Design review: nanobody variants against the PQQ chaperone PqqD

Target, the pyrroloquinoline quinone biosynthesis peptide chaperone PqqD from Streptomyces (possibly one domain of it): MTATVWRPALPPGGLLRTDAARGQEVLLLPERVVVLHGSARRVLELCDGQHTVDDITTQLTQQHPGSARAEDIAHFLTRLHAQGCLQ
Starting nanobody, the first baseline, numbered sequentially along the chain: QVQLVESGGGLVQAGGSLRLSCAASGNIANIIGTGWYRQTPGSQRELVATILLDGGRFAGNTNYVDSVKGRFTISGDNAKNTVYLQMSSLKPEDTAVYYCNLLLYDPSDKRPYEYWGQGTQVTVSS

Predicted complex (target, then binder):
Amino acid sequence: MTATVWRPALPPGGLLRTDAARGQEVLLLPERVVVLHGSARRVLELCDGQHTVDDITTQLTQQHPGSARAEDIAHFLTRLHAQGCLQ
Amino acid sequence: QVQLVESGGGLVQAGGSLRLSCAASGNIANIIGTGWYRQTPGSQRELVATILLDGGRFAGNTNYVDSVKGRFTISGDNAKNTVYLQMSSLKPEDTAVYYCNLLLYDPSDKRPYEYWGQGTQVTVSS
Repeated sequence: MTATVWRPALPPGGLLRTDAARGQEVLLLPERVVVLHGSARRVLELCDGQHTVDDITTQLTQQHPGSARAEDIAHFLTRLHAQGCLQ
Repeated sequence: QVQLVESGGGLVQAGGSLRLSCAASGNIANIIGTGWYRQTPGSQRELVATILLDGGRFAGNTNYVDSVKGRFTISGDNAKNTVYLQMSSLKPEDTAVYYCNLLLYDPSDKRPYEYWGQGTQVTVSS
């Protein structure tokens, strides 16, 4: 029995892409497209299975002070997990 | 402390059905999400199905990987703290070890934690 601090990862086949025709950042999944807003792409670029939510939060707030709150980042990631868009 | 125990796996012929169970025990009041994953040797675990929780209750919002849609159903029983995966129309490519996963918010340190069961083998013969 093991508990580990969650290290979010894009699911297999998940890709971050720019849809230049529509001016959007997207997460491509095998059967759907999720439109990304604000700093969402920057957050998901760190979801490689090797960063905790704390690691992601620290890196983003240090690189972009005041751009995102820790609780907002955690909420975003846990919602994506619940929707099957993140592991 | 939280524990997850999977059961219900086994050997079944193609076209058959199985129901997997994942019984959770311990303090599970702050569950964020739960799901079923599967893994074959040499591969990463892949998502099979998730069910959304609202206030620690299985709320019925579900998501599935495309390869199992229409064949598998995830559900929960709040009274038993158990999540199920009903598998029907099984195919040889569904053969894997199936794991349940629980994402739980720990209010004392405000971090989400993953819990994994030990896995249950599903083998689908042609």
The structures and the affinity outcomes below were all computed; no laboratory binding measurement supports them, so they should be read as predictions.

1. The first variant carried p.Leu52Phe + p.Leu103Pro + p.Arg111Asn. On the binder, residue 52 sits in CDR2, while 103 and 111 sit in the long CDR3. What the old side chains touched could not be said, because the baseline had no reliably predicted placement on the target. Predicted affinity was lower, and the baseline stayed as it was. The variant had no dependable placement either, so no contact explains the result. Proline at 103 may have stiffened CDR3 unfavorably, but the three substitutions were not separated.

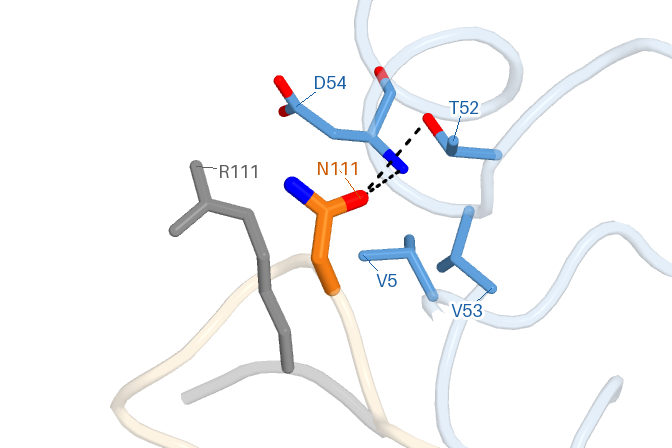
Close-up of p.Arg111Asn, with the old side chain in gray, the new one in orange and target residues Val5, Thr52, Val53 and Asp54 in blue. Throughout, dashed lines are the polar contacts of just the one model drawn; a bond that most other predictions lack is treated as absent in the text.

2. Next came p.Ile32Leu + p.Asp54Glu + p.Leu103Tyr, one substitution in each CDR of the binder. The first two were conservative: one aliphatic side chain for another, and one acid for a slightly longer one. The third replaced an aliphatic side chain with a larger aromatic one bearing a hydroxyl. The old contacts were still unknown. This variant, too, had lower predicted affinity than the baseline, which was kept. With no trustworthy pose before or after, the bulk of Tyr103 is only a possible cause.

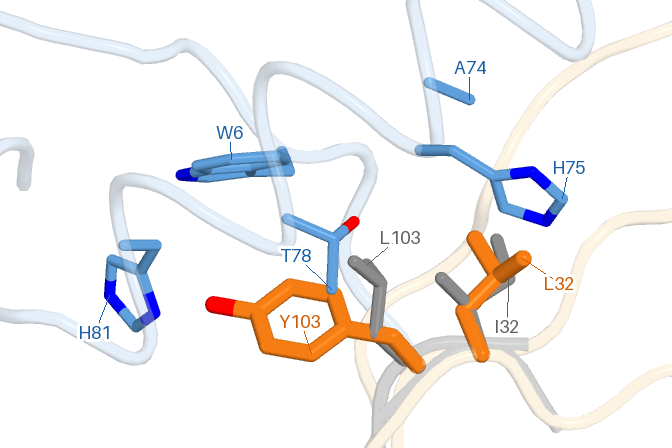
Close-up of p.Leu103Tyr and p.Ile32Leu, the old binder laid onto the new pose, with target residues Trp6, Ala74, His75, Thr78 and His81.

3. Three neighbors near the end of the binder's CDR3 changed together in p.Arg111Lys + p.Pro112Ser + p.Tyr113Gly. Lysine kept the positive charge at 111, serine replaced a rigid residue with a small polar one, and glycine removed an aromatic side chain altogether. None of the old residues had contacts that could be read. The outcome was lower predicted affinity, and the baseline did not change. The new contacts could not be read either. Loss of the aromatic ring and added loop flexibility may have contributed, without any way to divide the effect.

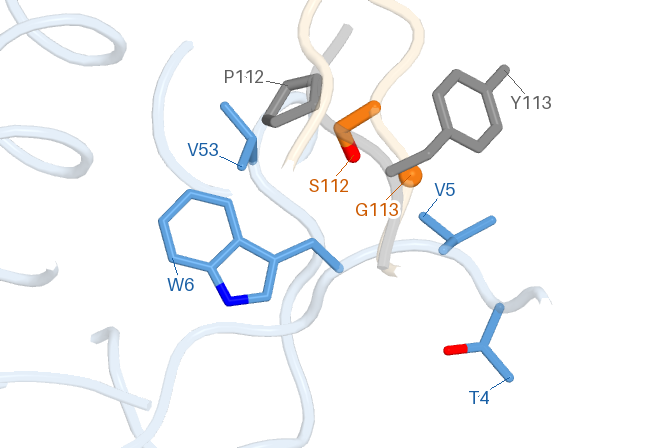
Close-up of p.Pro112Ser and p.Tyr113Gly, with target residues Thr4, Val5, Trp6 and Val53.

4. A single substitution, p.Tyr105Phe, removed one hydroxyl from an aromatic side chain in the middle of the binder's CDR3. The ring stayed, and what Tyr105 touched was not known. Predicted affinity was lower, so Tyr105 remained in the baseline. The structure offered no confident contacts for Phe105. Loss of a polar group is the only chemical difference, but why it mattered here cannot be told.

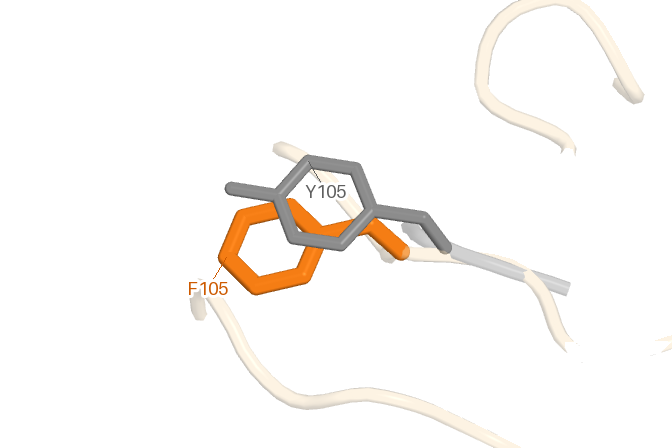
Close-up of p.Tyr105Phe, with no target residue close enough to be drawn.

5. This variant combined p.Leu103Glu + p.Pro112Ser + p.Glu114Gly, all in CDR3. It placed an acid where an aliphatic residue had been, repeated serine at 112, and removed the acidic side chain at 114. The baseline's contacts at these positions remained unresolved. Against that baseline, predicted affinity was again lower, and nothing was carried forward. The pose stayed uncertain. Putting a charge in place of greasy Leu103 may have been unfavorable, though the other two changes could equally have played a part.

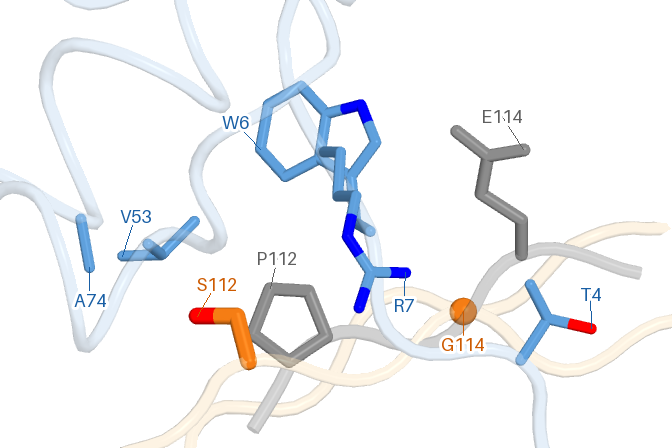
Close-up of p.Pro112Ser and p.Glu114Gly, with target residues Thr4, Trp6, Arg7, Val53 and Ala74.

6. Here p.Asp54Glu was tested alone. Position 54 lies in the binder's CDR2, and the substitution lengthened the side chain by one carbon while keeping its negative charge. No contact of Asp54 could be assigned. Predicted affinity was essentially unchanged, and the baseline kept Asp54. Neither structure gave a dependable placement, but the near-equivalence is in keeping with so small a chemical change.

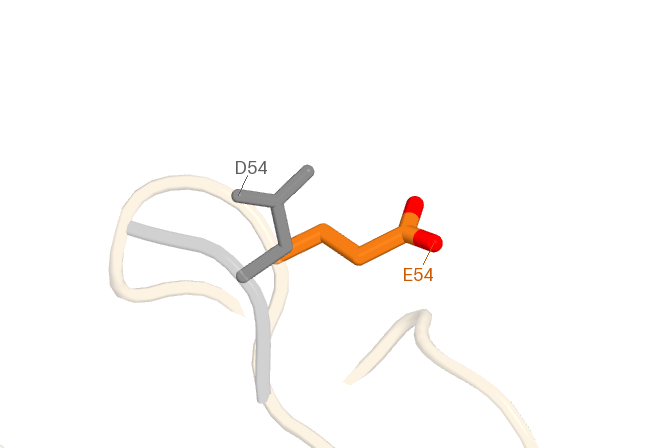
Close-up of p.Asp54Glu, with no target residue close enough to be drawn.

7. The binder's CDR3 was altered at three places by p.Leu103Ala + p.Tyr113Phe + p.Tyr115Ser. Alanine shortened an aliphatic side chain, phenylalanine removed a hydroxyl, and serine replaced an aromatic ring with a small polar group. The old residues' partners were unknown. Compared with the baseline, which was retained, predicted affinity was lower. No new contacts could be read with confidence. Two of the three changes removed nonpolar surface, a plausible but unproven reason.

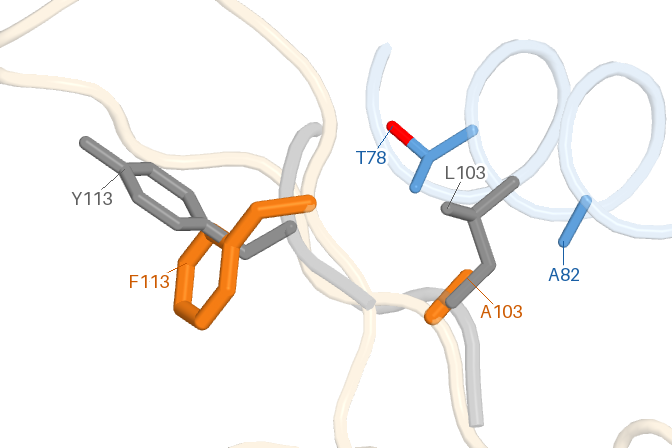
Close-up of p.Leu103Ala and p.Tyr113Phe, the old binder laid onto the new pose, with target residues Thr78 and Ala82.

8. Proline at 103 and asparagine at 111 returned, now with a leucine at 114: p.Leu103Pro + p.Arg111Asn + p.Glu114Leu. The last of these exchanged a charged side chain for a nonpolar one, still within CDR3. The baseline's contacts there could not be specified. Predicted affinity was lower once more, leaving the baseline in place. The variant had no secure pose. Pro103 and Asn111 had also appeared together in variant 1, so rigidity at 103 remains a suspect, not a demonstrated cause.

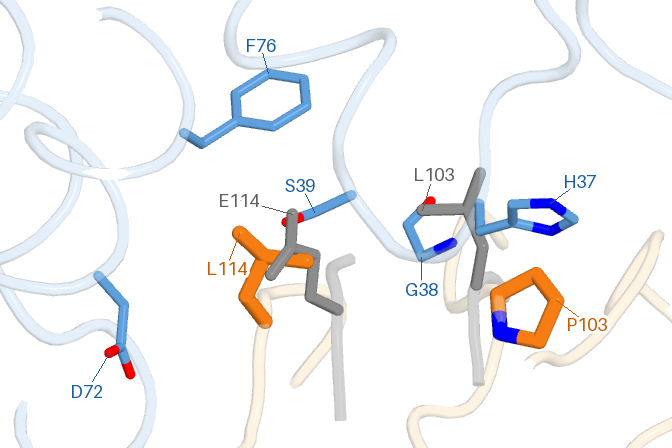
Close-up of p.Glu114Leu and p.Leu103Pro, the old binder laid onto the new pose, with target residues His37, Gly38, Ser39, Asp72 and Phe76.

9. This variant joined p.Asp54Glu + p.Leu103Arg + p.Arg111Asn. It put a long, positively charged side chain at 103 and a short, neutral, polar one at 111. The old residues again had no assignable contacts. Predicted affinity was higher, and all three substitutions entered the baseline. The binder now had a usable predicted pose. Arg103 packed against target Trp6, Thr78 and His81 and hydrogen-bonded to His81. Asn111 packed against Val5 and hydrogen-bonded to Thr52 and to the backbone of Val53 and Asp54. Glu54 made no lasting contact. The polar partners at 103 and 111 probably helped, but their shares were not isolated.

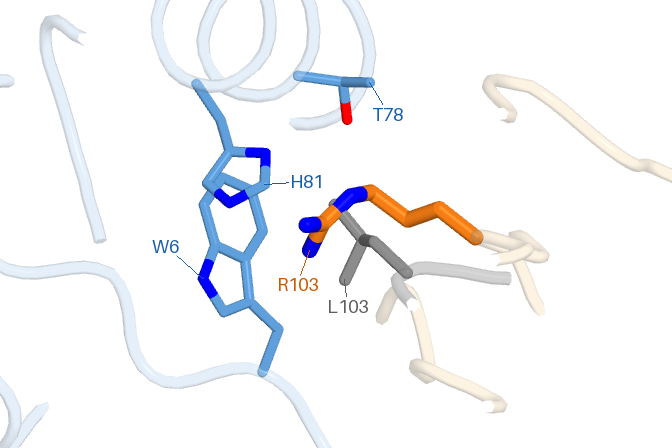
Close-up of p.Leu103Arg, with target residues Trp6, Thr78 and His81.

10. The lone substitution p.Glu114Arg reversed the charge at a CDR3 position of the binder. In the baseline, Glu114 made a backbone-to-backbone hydrogen bond with target Thr4 and packed against Trp6. Predicted affinity was much lower, and Glu114 was retained. The reliable placement was lost, so Arg114 had no contacts to interpret. The charge reversal and greater length may have disturbed this region, but the earlier contacts alone do not account for so large a drop.

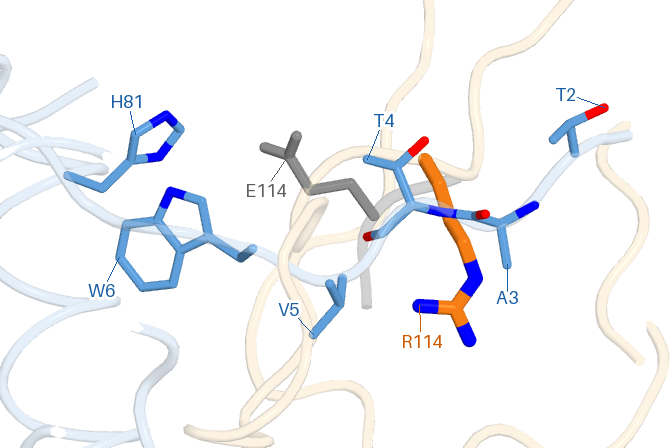
Close-up of p.Glu114Arg, the variant laid onto the earlier design's pose, with target residues Thr2, Ala3, Thr4, Val5, Trp6 and His81.

11. Three aliphatic positions were changed in p.Ile32Val + p.Leu52Ile + p.Leu53Phe. In the baseline, Ile32 of CDR1 packed against target Ala74, His75 and Thr78, and Leu52 of CDR2 lay against Arg79. Neighboring Leu53 had no steady partner. Predicted affinity was lower, and the old residues stayed. The variant's placement was no longer dependable. Valine is smaller than isoleucine, so reduced nonpolar contact at 32 is one possible reason; the changes at 52 and 53 leave it unconfirmed.

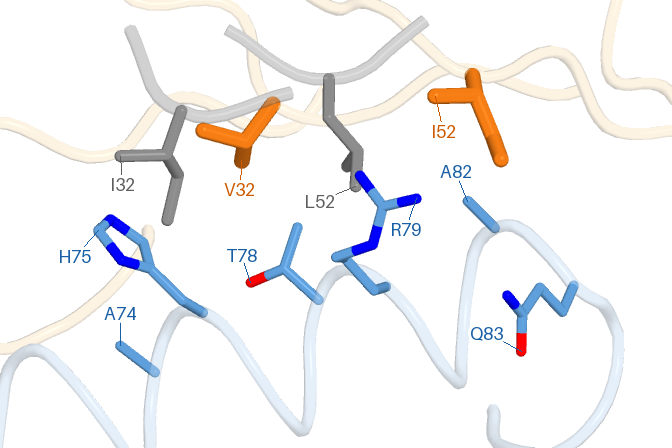
Close-up of p.Ile32Val and p.Leu52Ile, with target residues Ala74, His75, Thr78, Arg79, Ala82 and Gln83.

12. With p.Thr50Ile + p.Tyr105Arg + p.Tyr113Gly, the changes reached across the binder's CDR2 and CDR3. Thr50 had hydrogen-bonded to the backbone of target Ala82 and packed against the same residue. Tyr105 had covered Ala70, Glu71 and Ala74, and Tyr113 had packed against Ala3, Thr4 and Val5. The result was much lower predicted affinity, and the baseline stood. No new contact could be trusted. Isoleucine cannot replace threonine's side-chain hydrogen bond, and both aromatic rings were gone; these losses together offer a reasonable explanation, but not a ranking among them.

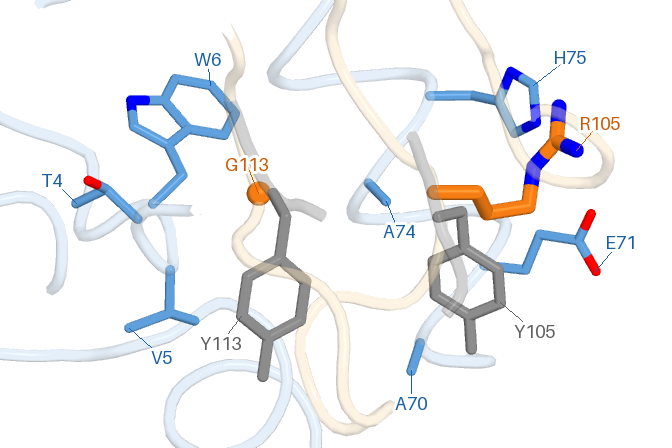
Close-up of p.Tyr105Arg and p.Tyr113Gly, the variant laid onto the earlier design's pose, with target residues Thr4, Val5, Trp6, Ala70, Glu71, Ala74 and His75.

13. The combination p.Ile32Leu + p.Arg103Asp + p.Glu114Lys kept an aliphatic residue at 32 but reversed the charge at both 103 and 114. Ile32 had packed against target Ala74, His75 and Thr78. Arg103 had hydrogen-bonded to His81 and packed against it, Trp6 and Thr78, while Glu114 had met Thr4 through its backbone and Trp6 by packing. Predicted affinity was much lower, so none of the three was adopted. The pose became unreliable. The two charge reversals are likelier culprits than the mild change at 32, though the variant did not separate them.

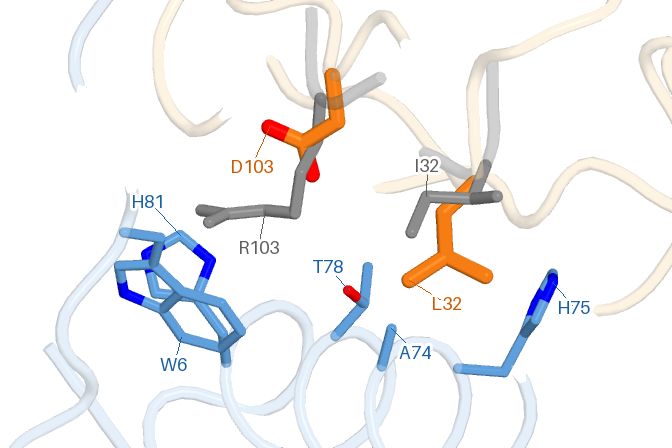
Close-up of p.Ile32Leu and p.Arg103Asp, the variant laid onto the earlier design's pose, with target residues Trp6, Ala74, His75, Thr78 and His81.

14. Next, p.Ile32Leu + p.Tyr105Phe + p.Pro112Val altered three residues already at the interface. Ile32 packed against target Ala74, His75 and Thr78; Tyr105 against Ala70, Glu71 and Ala74. Pro112 packed against Trp6, Val53 and Ala74 and made a backbone-to-backbone hydrogen bond with Trp6. Predicted affinity was much higher, and all three substitutions joined the baseline. The new residues kept these same contacts. Elsewhere, Lys110 gained a backbone-to-backbone hydrogen bond with Asp54, while Tyr113 lost its packing on Thr4. Those small shifts do not explain the size of the gain. Phe105 had lowered the prediction when tested alone in the starting design, so its effect may depend on its surroundings.

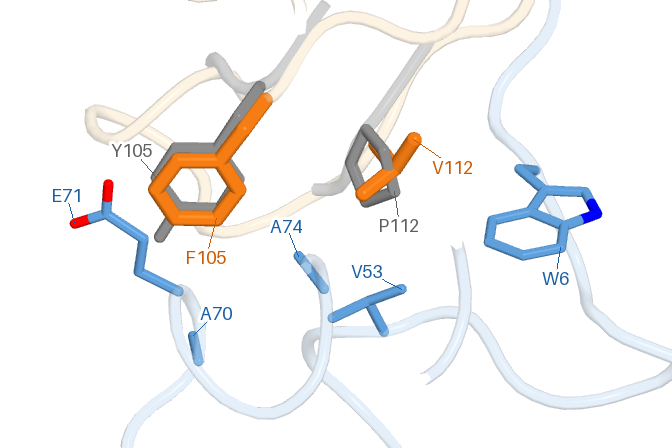
Close-up of p.Pro112Val and p.Tyr105Phe, with target residues Trp6, Val53, Ala70, Glu71 and Ala74.

15. The CDR3 variant p.Arg103Lys + p.Phe105Glu + p.Tyr113Leu kept a positive charge at 103, replaced an aromatic ring with an acid at 105, and put an aliphatic side chain at 113. Arg103 had contacted target Trp6, Thr78 and His81, Phe105 had packed against Ala70, Glu71 and Ala74, and Tyr113 against Val5. Predicted affinity was lower, and the baseline was retained. Lys103 and Leu113 preserved their predecessors' contacts, including the hydrogen bond to His81. Glu105 made only marginal contact with Ala74 and His75. Leu32 also lost Ala74, and Lys110 lost its backbone bond to Asp54, while Asn111 gained packing on Asp54. A negative charge suits a patch containing Glu71 poorly, making residue 105 the likeliest weak point.

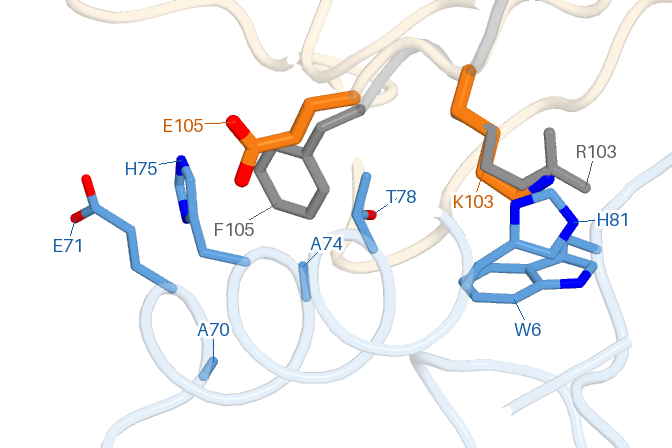
Close-up of p.Arg103Lys and p.Phe105Glu, with target residues Trp6, Ala70, Glu71, Ala74, His75, Thr78 and His81.

16. In p.Leu32Arg + p.Leu52Tyr + p.Phe105Tyr, each CDR of the binder received a more polar side chain. Leu32 had packed against target Ala74, His75 and Thr78, Leu52 against Thr78, Arg79 and Ala82, and Phe105 against Ala70, Glu71 and Ala74. Predicted affinity was lower than the baseline's, so the three originals stayed. Arg32 formed a salt bridge with Glu71 but kept only Thr78 as a packing partner. Tyr52 hydrogen-bonded to His75 and packed against His75, Arg79 and Ala82; Tyr105 lost Ala70. Asn63, outside the CDRs, lost its hydrogen bond to the backbone of Ala82. The new polar contacts apparently did not repay what was lost.

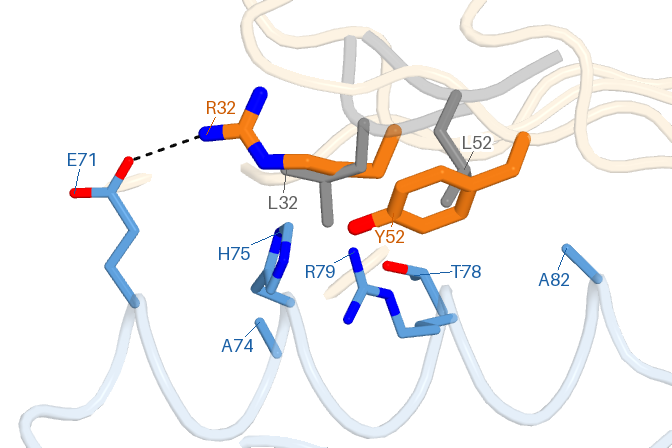
Close-up of p.Leu52Tyr and p.Leu32Arg, with target residues Glu71, Ala74, His75, Thr78, Arg79 and Ala82.

17. One CDR2 substitution, p.Leu53Arg, placed a long positive side chain where the baseline's leucine had no steady contact with the target. Predicted affinity was much lower, and Leu53 was kept. The confident pose disappeared as well. Because Leu53 had no lasting partner, contacts do not explain the drop; an unfavorable effect of the added charge is possible.

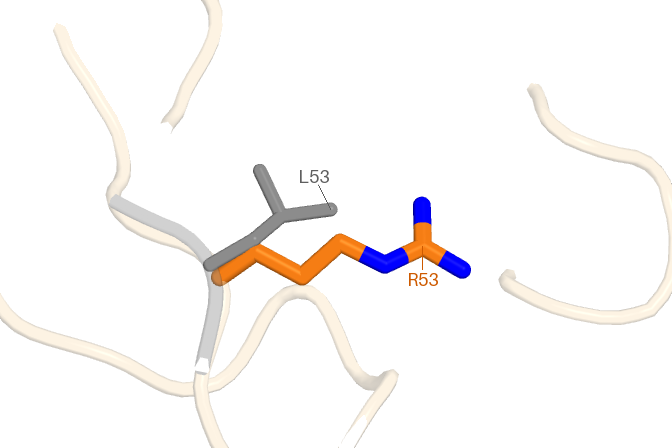
Close-up of p.Leu53Arg, the variant laid onto the earlier design's pose, with no target residue close enough to be drawn.

18. Position 105 was examined on its own with p.Phe105Ser, which exchanged a large aromatic side chain for a small polar one. Phe105 had packed against target Ala70, Glu71 and Ala74. The change gave lower predicted affinity, and phenylalanine remained in the baseline. Ser105 held no steady contact with the target. Since nothing else was substituted, loss of the ring's nonpolar packing is a well-supported inference.

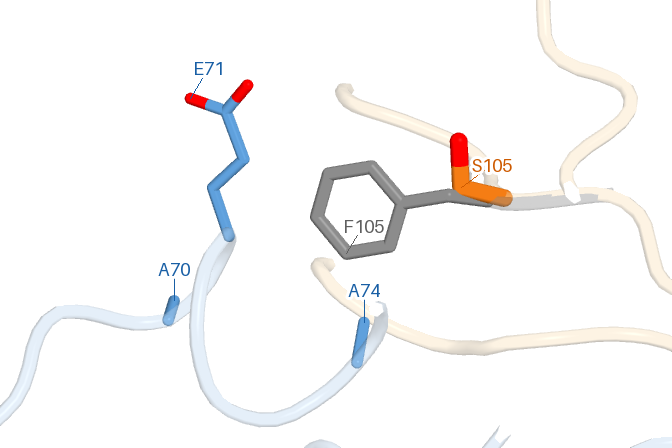
Close-up of p.Phe105Ser, with target residues Ala70, Glu71 and Ala74.

19. The substitution p.Gly33Ala added a single methyl group in the binder's CDR1. Gly33 had only a marginal contact with target Thr78. Predicted affinity was higher, and Ala33 replaced glycine in the baseline. Its contact with Thr78 was just as slight, so the interface does not account for the gain. Alanine allows the backbone less freedom than glycine, which may have steadied the loop.

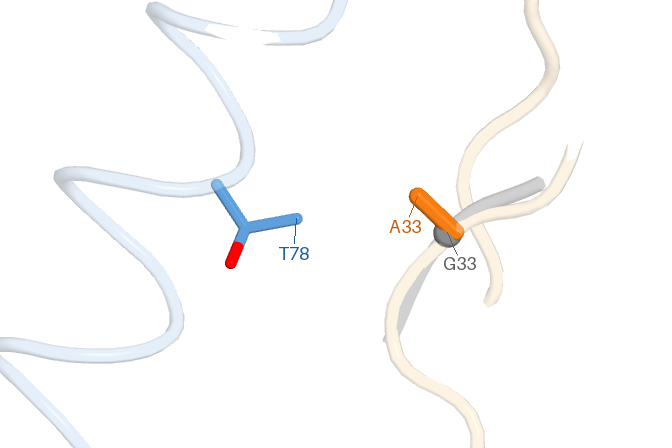
Close-up of p.Gly33Ala, with target residue Thr78.

The best design overall was variant 19, whose predicted affinity was much higher than that of the starting nanobody and whose predicted interface was confident. It combined p.Ile32Leu + p.Gly33Ala + p.Asp54Glu + p.Leu103Arg + p.Tyr105Phe + p.Arg111Asn + p.Pro112Val: QVQLVESGGGLVQAGGSLRLSCAASGNIANILATGWYRQTPGSQRELVATILLEGGRFAGNTNYVDSVKGRFTISGDNAKNTVYLQMSSLKPEDTAVYYCNLRLFDPSDKNVYEYWGQGTQVTVSS

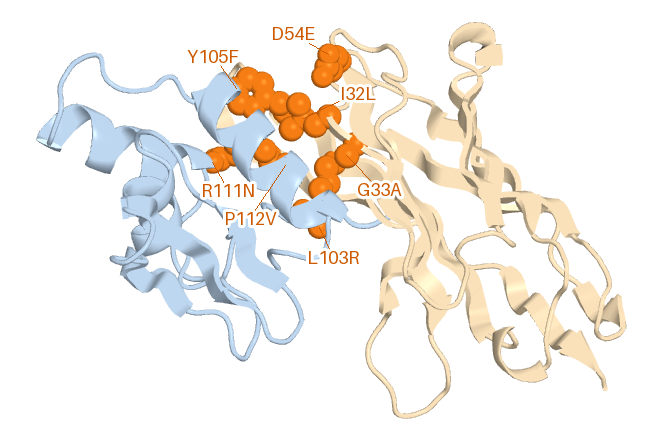
The whole final complex, with the target in pale blue, the binder in pale orange and the side chains that differ from the start as orange spheres.

What this target wants from a binder, as far as the predictions go, is a nonpolar center with well-placed polar contacts around it. At 105, they favor phenylalanine against target Ala70, Glu71 and Ala74. Serine alone lowered the prediction, and glutamate, arginine and tyrosine each appeared in weaker combinations. At 32, leucine suits Ala74, His75 and Thr78; a salt bridge from arginine did not rescue its combination. Valine at 112 covers Trp6, Val53 and Ala74, while Leu52 lies against Arg79 and Ala82.

The polar positions need more specific side chains. Arg103 reaches His81, and lysine can make the same contacts, though its own effect was not isolated; aspartate there belonged to a much weaker variant. Asn111 serves Thr52 and the backbone of Val53 and Asp54, but it did not help beside Pro103. Thr50 and Asn63 both hydrogen-bond to the backbone of Ala82 and are worth keeping. So are Tyr113 on Val5 and Tyr115 on Ala3, with less certainty because they were changed only in combinations.

The clearest warnings are against arginine at 114 or 53, each of which sharply lowered the prediction alone. Ala33 is favored without a contact-based explanation, and glutamate at 54 was neutral when tested alone. Overall, the predictions favor preserving the aromatic and aliphatic packing first, then adding polar groups only where the target offers a partner.